# Designing a nanobody against a VapC family toxin

The target was a bacterial VapC family toxin from a type II toxin-antitoxin system.

Target sequence: MPEIFVDTVAWIALVNTRDSLHEKAKEVFANLRRRNYQFVTTEFVFLEFANALSAPDFRAKAAIFIEGLRKSAEIEIIPASSELFRLGFELYKNRSDKEWSIVDCISFIVMEEMKISEAFTEDHHFEQAGFIKLL

Starting nanobody, numbered sequentially along the chain: QVQLVESGGGLVQAGGSLRLSCAASGFTSSNYLVAWYRQAPGKEREWVAAIIPRTGSTRYADSVKGRFTISRDNAKNTVYLQMNSLKPEDTAVYYCNVFAIDDDLRIHDYWGQGTQVTVSA

Backbone model:
């Protein structure tokens, strides 16, 4: 079963019908589902997602969306852990030549450990880290 | 098919009251959000209030807290916005919005056509 990592920007594009990437994200997501992809993400990505959608007008929508994703067998959510934070922070600290956020670094650690080469994201940092972006 | 029927708008003097209704039907999810938005001339659409009908959980924009009340009648699939102590600043087109994610991970984001509320000084 092929696996793809889902980044914050893709979740935002899916939930917000007025996002400039909404239609493209919807098409990519539907295509990957037809191809029986397992979608992998992290609780750190969900923290970033929820923080971005904290305004009262979107907060409730974000919550309903996350609850829906947690019920799906197609979505694997890697729990937040001190160990994952530590590993991501070491990468963050050691790549002072990059503009990678700590959430990006954690995502890269997960992708390497699970041997996932594809990312559902528009973020060029994933390409810089050697992954194939699909949005 | 999801259908939204808005009603209850009109002209009222400052200090008066109106009750808006949003009748929503045709969706199968019991976990959905109903929200009211408004748009005044020349301004961006802004959120007013929301309710999760399954739980009765409600939220309000700061500008309407204490004056507006959102409520539900689940037997009629209808959500109400009771607007008291109306001010000229509340003049806007009010829109009902229904948001849900279904078991197939599809987003349902439905909007009504809007109802005009005009508050005269």
């Amino acid at each position: 079963m092929p696996e793809i990592f889902v980044d914050t920007v893709a979740w935002i594009a899916l939930v917000n019908t007025r996002d400039s990437l909404h239609e493209k994200a919807k098409e990519v997501f539907a295509n990957l589902r037809r191809r029986n992809y397992q979608f992998v993400t992290t609780e750190f990505v969900f923290l970033e997602f929820a923080n971005a959608l904290s305004a009262p007008d979107f907060r409730a929508k974000a919550a309903i969306f996350i609850e829906g994703l947690r019920k799906s067998a197609e979505i694997e959510i890697i729990p937040a852990s001190s160990e994952l934070f530590r590993l991501g922070f070491e990468l963050y600290k050691n790549r002072s030549d990059k503009e990678w956020s700590i959430v990006d670094c954690i995502s890269f650690i997960v992708m390497e450990e699970m041997k996932i080469s594809e990312a559902f994201t528009e973020d060029h940092h994933f390409e810089q880290a050697g992954f194939i972006k699909l949005l | 098919q999801v259908q939204l029927v808005e009603s209850g708008g009109g002209l009222v003097q400052a200090g008066g009251s109106l009750r808006l209704s949003c009748a929503a039907s045709g969706f199968t999810s019991s976990n959905y959000l109903v929200a009211w938005y408004r748009q005044a001339p020349g301004k961006e659409r802004e959120w007013v209030a929301a309710i999760i009908p399954r739980t009765g959980s409600t939220r309000y924009a700061d500008s309407v807290k204490g004056r507006f009340t959102i409520s539900r009648d689940n037997a009629k699939n209808t959500v109400y916005l009771q607007m008291n102590s109306l001010k000229p600043e509340d003049t806007a087109v009010y829109y009902c919005n229904v948001f849900a994610i279904d078991d197939d991970l599809r987003i349902h984001d439905y909007w009504g056509q809007g109802t005009q509320v005009t508050v005269s000084a």

All structures and outcomes here were computed, and none rests on a binding measurement.

## Step 1: L33V/F99L/I101P

In the binder, Leu33 of CDR1 rested against the target's Ala60 and Lys61. In CDR3, Phe99 lay on target Val15, Lys61 and Ile64, and Ile101 on Ile64 and Phe65. The variant was predicted to bind far worse, and no reliable complex emerged. Smaller side chains probably covered this largely helical surface less well, and proline may have distorted the loop.

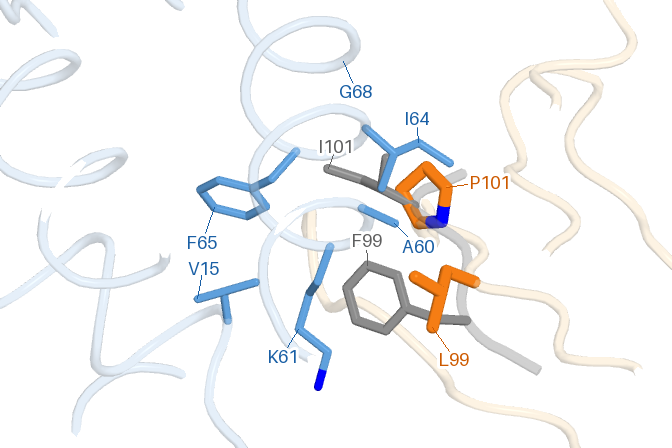
I101P and F99L near target Lys61, Ile64 and Phe65, with old side chains gray, new ones orange and target residues blue. Each close-up shows one of several predicted models, with close polar atoms joined by dashes; the text goes by what most predictions agree on, which may be fewer bonds.

## Step 2: N31L/I101Y/L105F

The binder's Asn31 grazed target Ile64 and Glu67, Ile101 met Ile64 and Phe65, and CDR3 Leu105 nestled among Phe29, Leu69, Ser72 and Ile75. Predicted binding was greatly reduced. The model could not place the variant with confidence, perhaps because aromatic rings were too bulky for these sites.

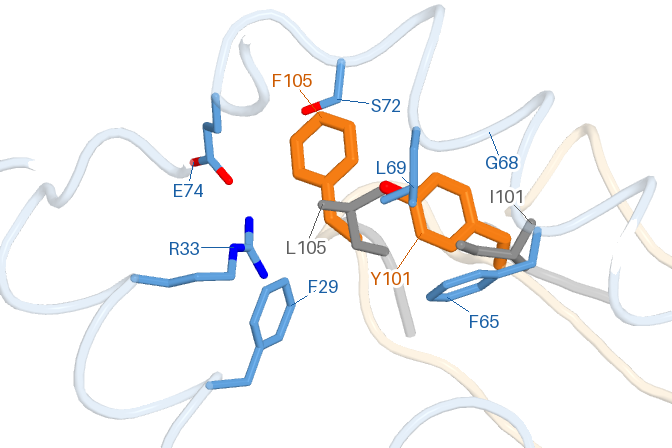
L105F and I101Y beside target Phe29, Phe65 and Leu69.

## Step 3: N97G/F99Y

CDR3 Asn97 hydrogen-bonded to the target's Lys61, which Phe99 also touched, along with Val15 and Ile64. These replacements sharply reduced predicted binding.

Tyr99 kept the packing and added a hydrogen bond to the target's Val15 backbone, but Gly97 made no lasting contact. The binder's Tyr37 lost its bond to the target's Asp57 backbone, and Asp109 its salt bridge to Lys61. New polar links to target Arg33, Ile64 and Glu67 suggested a shifted fit that did not repay those losses.

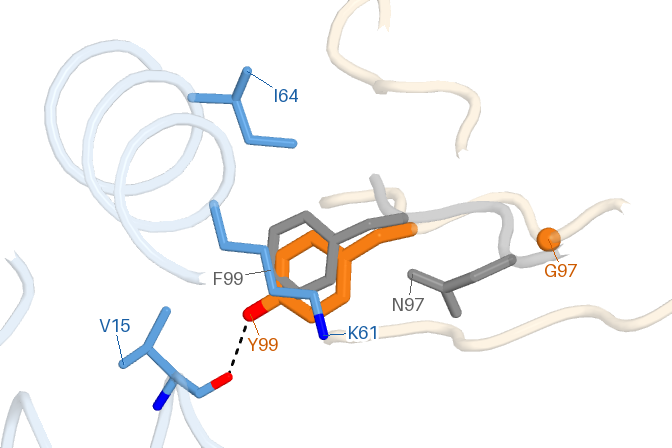
F99Y and N97G with target Val15, Lys61 and Ile64.

## Step 4: S29A/D103S

Neither Ser29 in CDR1 nor Asp103 in CDR3 touched the target consistently. Predicted binding was essentially unchanged, and the parent sequence stayed. The new side chains also made no steady contact, which probably explained the tolerance.

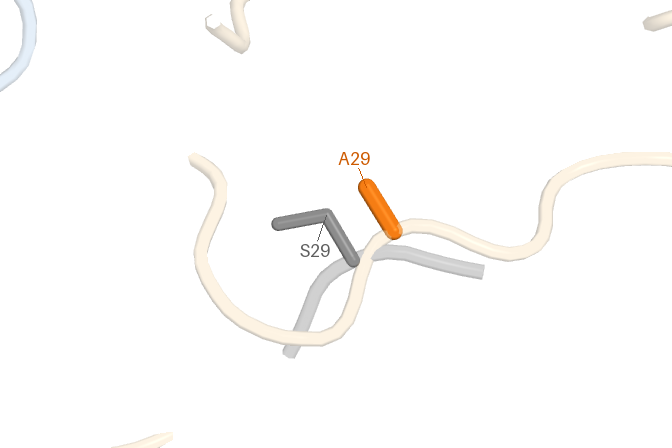
S29A, with no target residue close enough to draw.

## Step 5: L105R/I107V

The binder's Leu105 occupied the target site formed by Phe29, Leu69, Ser72 and Ile75, while Ile107 leaned on target Phe65. This variant was predicted to bind worse. Val107 kept Phe65 and reached Val15, but Arg105 held only Phe29 and Ser72. A charged group was probably a poor match for that mostly nonpolar site.

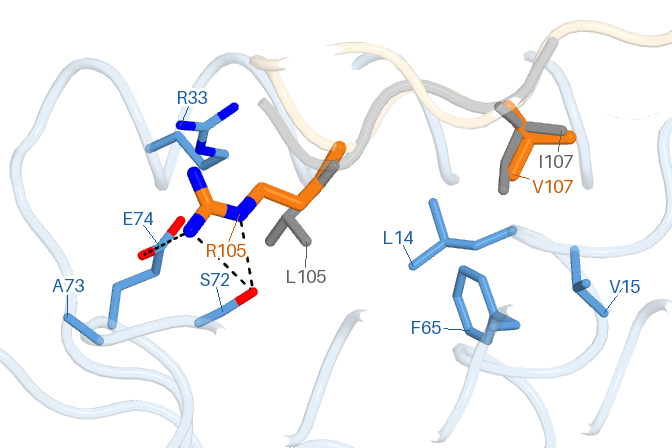
L105R and I107V near target Val15, Phe65 and Ser72.

## Step 6: N97L/L105Q

These replacements removed the binder's Asn97 amide, bonded to target Lys61, and the Leu105 side chain from the site around target Phe29. Predicted binding was reduced.

Leu97 only brushed Lys61, and Gln105 lost target Ile75. As in step 3, the binder's Tyr37 and Asp109 lost their polar links to Asp57 and Lys61, despite gains at target Arg33 and Ile64. The repetition suggested that Asn97 helped organize this region.

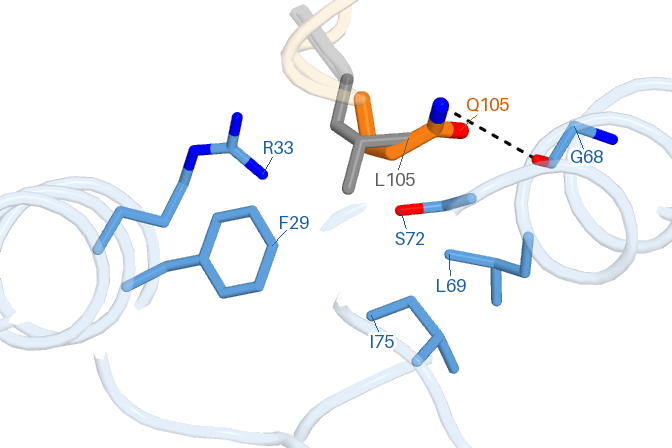
L105Q among target Phe29, Leu69, Ser72 and Ile75.

## Step 7: L33D/R59Q/F99D

The binder's Leu33 and Phe99 both lay against target Lys61 and nearby nonpolar residues, while its CDR2 Arg59 sat near the like-charged Arg59 of the target. The variant was predicted to bind much worse and had no dependable pose. Any relief of repulsion was probably outweighed by putting aspartates, which are costly to bury, in place of hydrophobic packing.

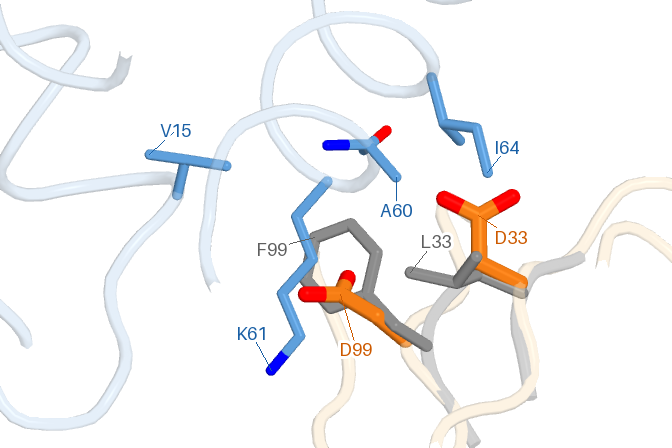
F99D and L33D laid onto the parent's pose, near target Val15, Ala60, Lys61 and Ile64.

## Step 8: D104S/H108Y

In CDR3, Asp104 made a backbone hydrogen bond to the target's Arg33, and His108 had no regular partner. Predicted binding was improved, and this variant became the parent sequence.

Ser104 preserved the backbone bond, while Tyr108 made no steady contact. Nearby, the binder's Phe99 gained target Phe65, Leu105 gained Glu74 and Ile107 gained Leu14, although Asp109 lost a hydrogen bond to Thr17. The loop may have settled more snugly, but neither replacement could be credited alone.

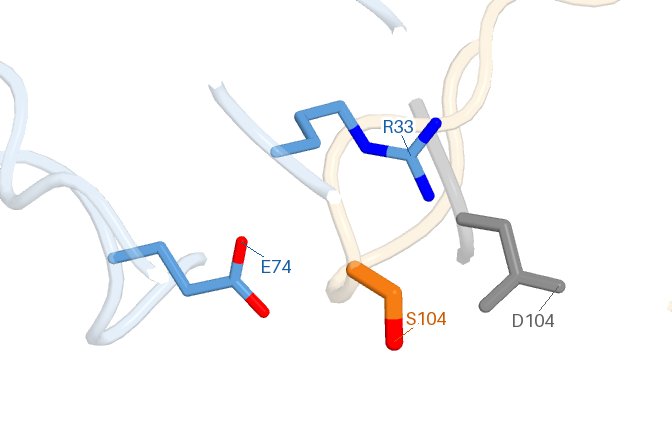
D104S beside target Arg33 and Glu74.

## Step 9: I101R/D103R/D109S

The binder's Ile101 now rested on target Phe65 and Gly68, Asp103 skimmed Lys71 and Ser72, and Asp109 touched Thr17 and formed a salt bridge with Lys61. Predicted binding was drastically reduced, with no trustworthy arrangement of the two proteins. Adding positive charge and removing negative charge near the target's lysines probably hurt, as may the loss of isoleucine's compact packing.

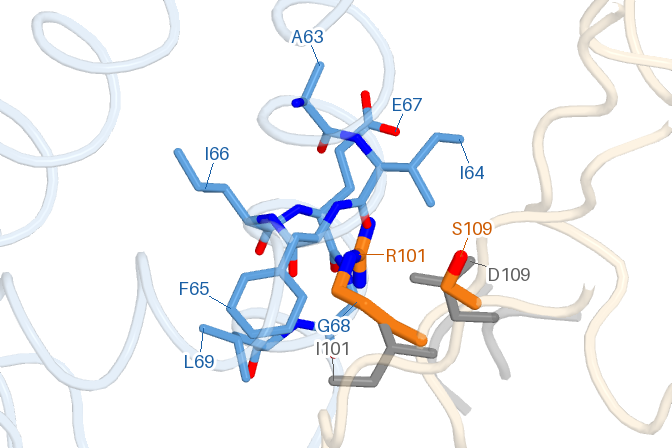
I101R and D109S laid onto the parent's pose, with target Ile64, Phe65 and Gly68 among the residues drawn.

## Step 10: L33N/F99W/D109L

Binder residues Leu33, Phe99 and Asp109 all met the target's Lys61, the first two by packing and the last through its charge. The variant was predicted to bind far worse, and its placement was uncertain. Leucine could not form the salt bridge, asparagine offered less nonpolar surface, and tryptophan may have been too large.

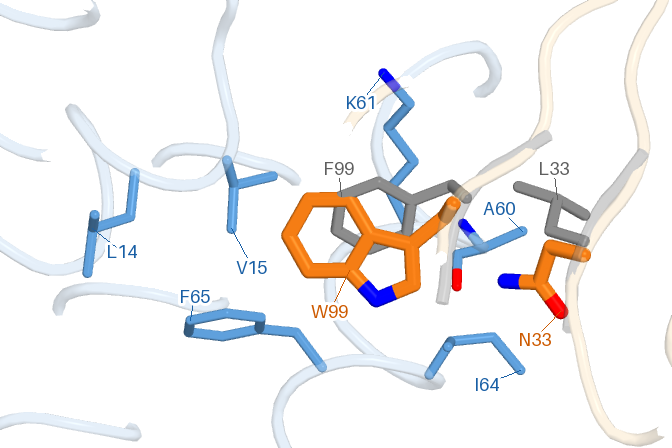
F99W and L33N laid onto the parent's pose, near target Val15, Lys61, Ile64 and Phe65.

## Step 11: S29A/R54L

Ser29 in CDR1 and Arg54 in CDR2 both lacked stable contact with the target. This pair was predicted to bind better and was carried into the parent sequence. Neither new residue made steady contact either, so the contacts did not explain the gain. S29A had been part of the neutral step 4, which hinted at R54L without isolating it.

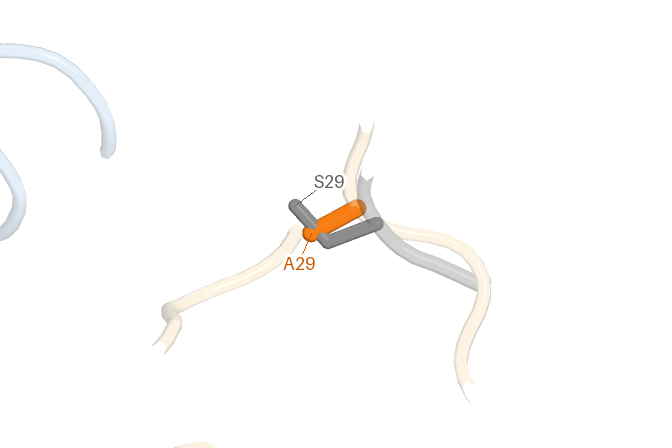
S29A, with no target residue within drawing distance.

## Step 12: Y32W/F99Y

CDR1 Tyr32 lightly touched the target's Ile64, and Phe99 covered target Val15, Lys61, Ile64 and Phe65. Predicted binding was strongly reduced.

Trp32 stayed peripheral. Tyr99 again bonded to the target's Val15 backbone but lost Ile64 and Phe65. The binder's Ile101 traded Gly68 and Leu69 for Ile64, and Asn31 lost a hydrogen bond to Glu67. Both variants carrying Tyr99 fared poorly, suggesting that its hydroxyl bond came at a cost to the surrounding fit.

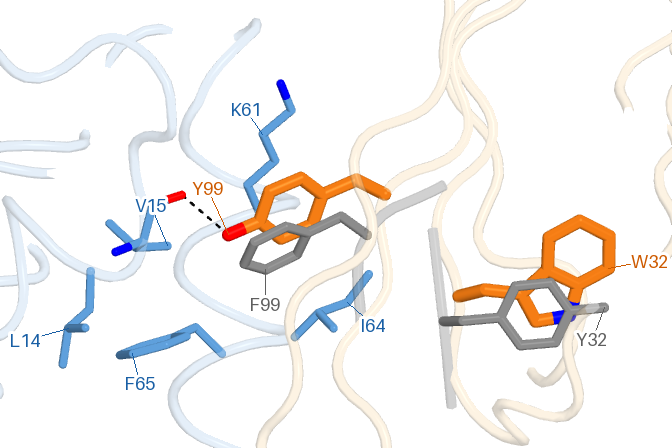
F99Y and Y32W near target Val15, Lys61, Ile64 and Phe65.

## Step 13: L33Q/N97Y

The binder's Leu33 sat on target Ala60 and Lys61, while Asn97 made only slight contact with Lys61 in this parent. The result was predicted to bind much worse, without a credible docked structure. Polar glutamine probably suited the packing site poorly, and tyrosine may have crowded the lysine.

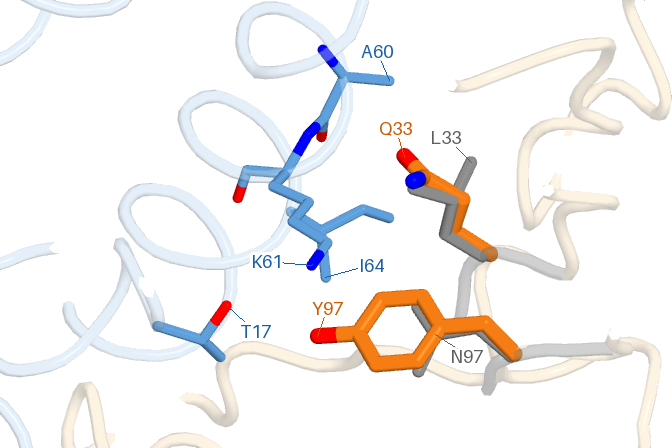
L33Q and N97Y laid onto the parent's pose, near target Thr17, Ala60, Lys61 and Ile64.

## Step 14: I52S/S104N/L105M

CDR2 Ile52 pressed on the target's Ile64, and Ser104 made its backbone bond to Arg33. Leu105 touched target Phe29, Phe39, Leu69, Ser72, Glu74 and Ile75. Predicted binding was greatly reduced.

Met105 retained all of leucine's partners, but Ser52 lost Ile64 and Asn104 only grazed Arg33 and Ser72. The binder's Pro53 picked up Ile64, while Asn31 lost its bond to Glu67. The lost contacts seemed likelier causes than the methionine.

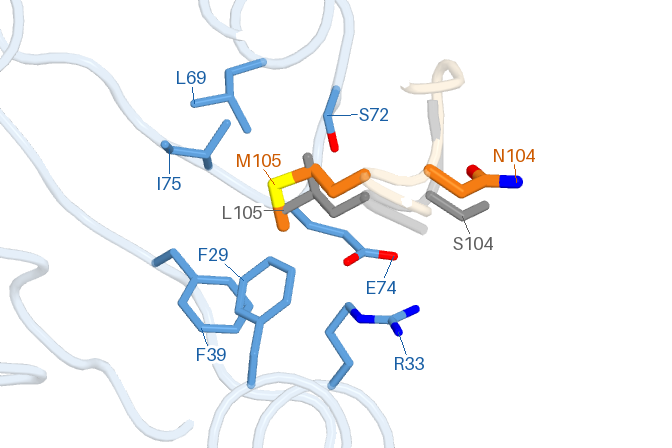
L105M and S104N with target Phe29, Arg33, Ser72 and Ile75.

## Step 15: P53I/T55D/A100G

CDR2 residues Pro53 and Thr55 had no persistent target contact, and CDR3 Ala100 just reached the target's Ile64. Predicted binding was improved, making this the new parent sequence.

The replaced positions remained just as peripheral. The binder's Leu33 gained target Ile64, while Phe99 lost it and Ile101 lost Leu69. Altered loop flexibility may have helped, but these small shifts gave no clear explanation.

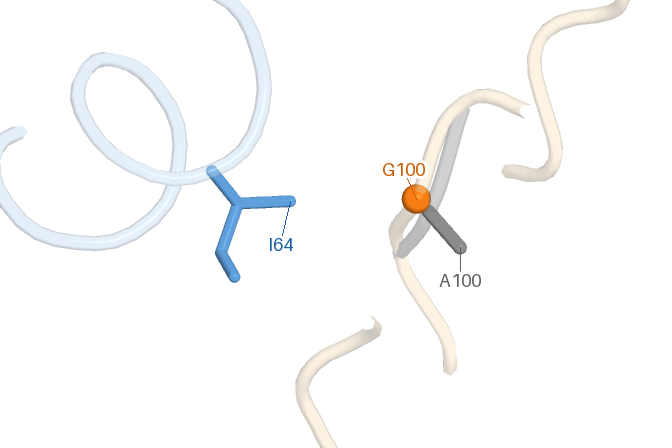
A100G beside target Ile64.

## Step 16: Y32F/L33G/L105F

The binder's Tyr32 brushed target Ile64, and Leu33 covered Ala60, Lys61 and Ile64. Leu105 filled the site around target Phe29 and made a backbone bond to Arg33. This variant was predicted to bind far worse.

Phe32 stayed marginal, and Gly33 kept only a faint touch on Ile64. Phe105 retained the backbone bond and gained target Leu69 but lost Phe39 and Glu74, while the binder's Asp103 lost a backbone bond to Ser72. Stripping away the Leu33 side chain probably left a gap, and the ring at 105 may have fitted less well.

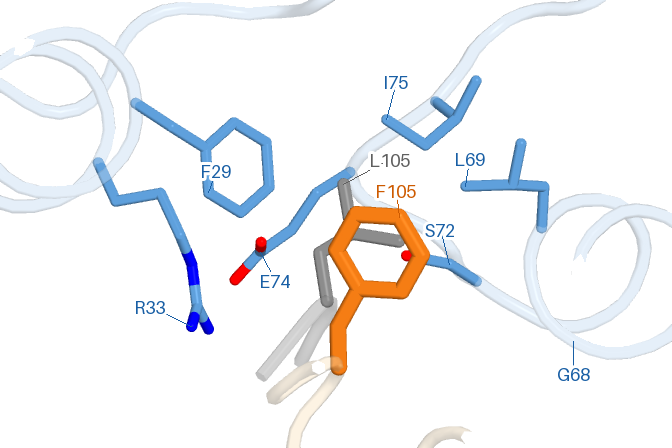
L105F among target Phe29, Arg33, Leu69 and Ile75.

## What the predictions favored

The best design came from step 15 and carried S29A/P53I/R54L/T55D/A100G/D104S/H108Y. It had a confidently modelled interface and was predicted to bind far better than the starting nanobody.

Final sequence: QVQLVESGGGLVQAGGSLRLSCAASGFTASNYLVAWYRQAPGKEREWVAAIIILDGSTRYADSVKGRFTISRDNAKNTVYLQMNSLKPEDTAVYYCNVFGIDDSLRIYDYWGQGTQVTVSA

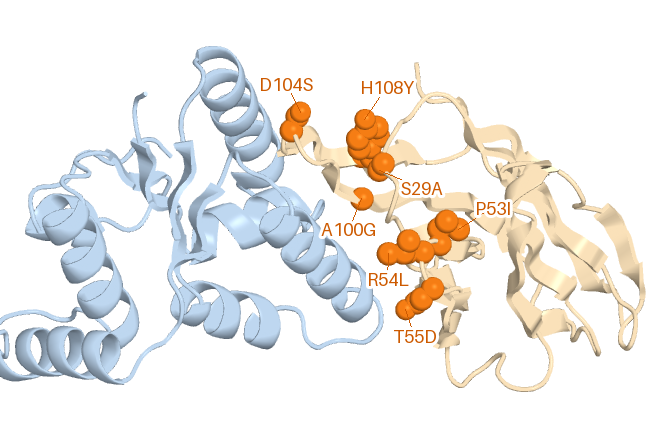
The whole final complex, with the target pale blue, the binder pale orange and side chains that differ from the start as orange spheres.

The predictions favored a preserved hydrophobic core. On the binder, this meant leucine at 33 against target Ala60, Lys61 and Ile64, and phenylalanine at 99 against Val15, Lys61 and Phe65. It also meant isoleucine at 52 on target Ile64, at 101 on Phe65 and Gly68, and at 107 on Leu14, Phe29 and Phe65. Leucine at 105 suited the site lined by target Phe29, Phe39 and Ile75, and framework Trp47 rested on target Pro56 and Asp57.

Around that core, the favored design used small polar residues: Asn31 bonded to target Glu67 and Asn97 to Lys61. Backbone bonds tied binder position 103 to target Ser72, and positions 104 and 105 to Arg33.

Gains came from replacements at the edge of the interface or outside it. Because replacements always came in groups, individual effects remained inferences. Even so, the predictions argued against charged, polar, smaller or bulkier side chains in the hydrophobic core, and against giving up its fit for an extra hydrogen bond.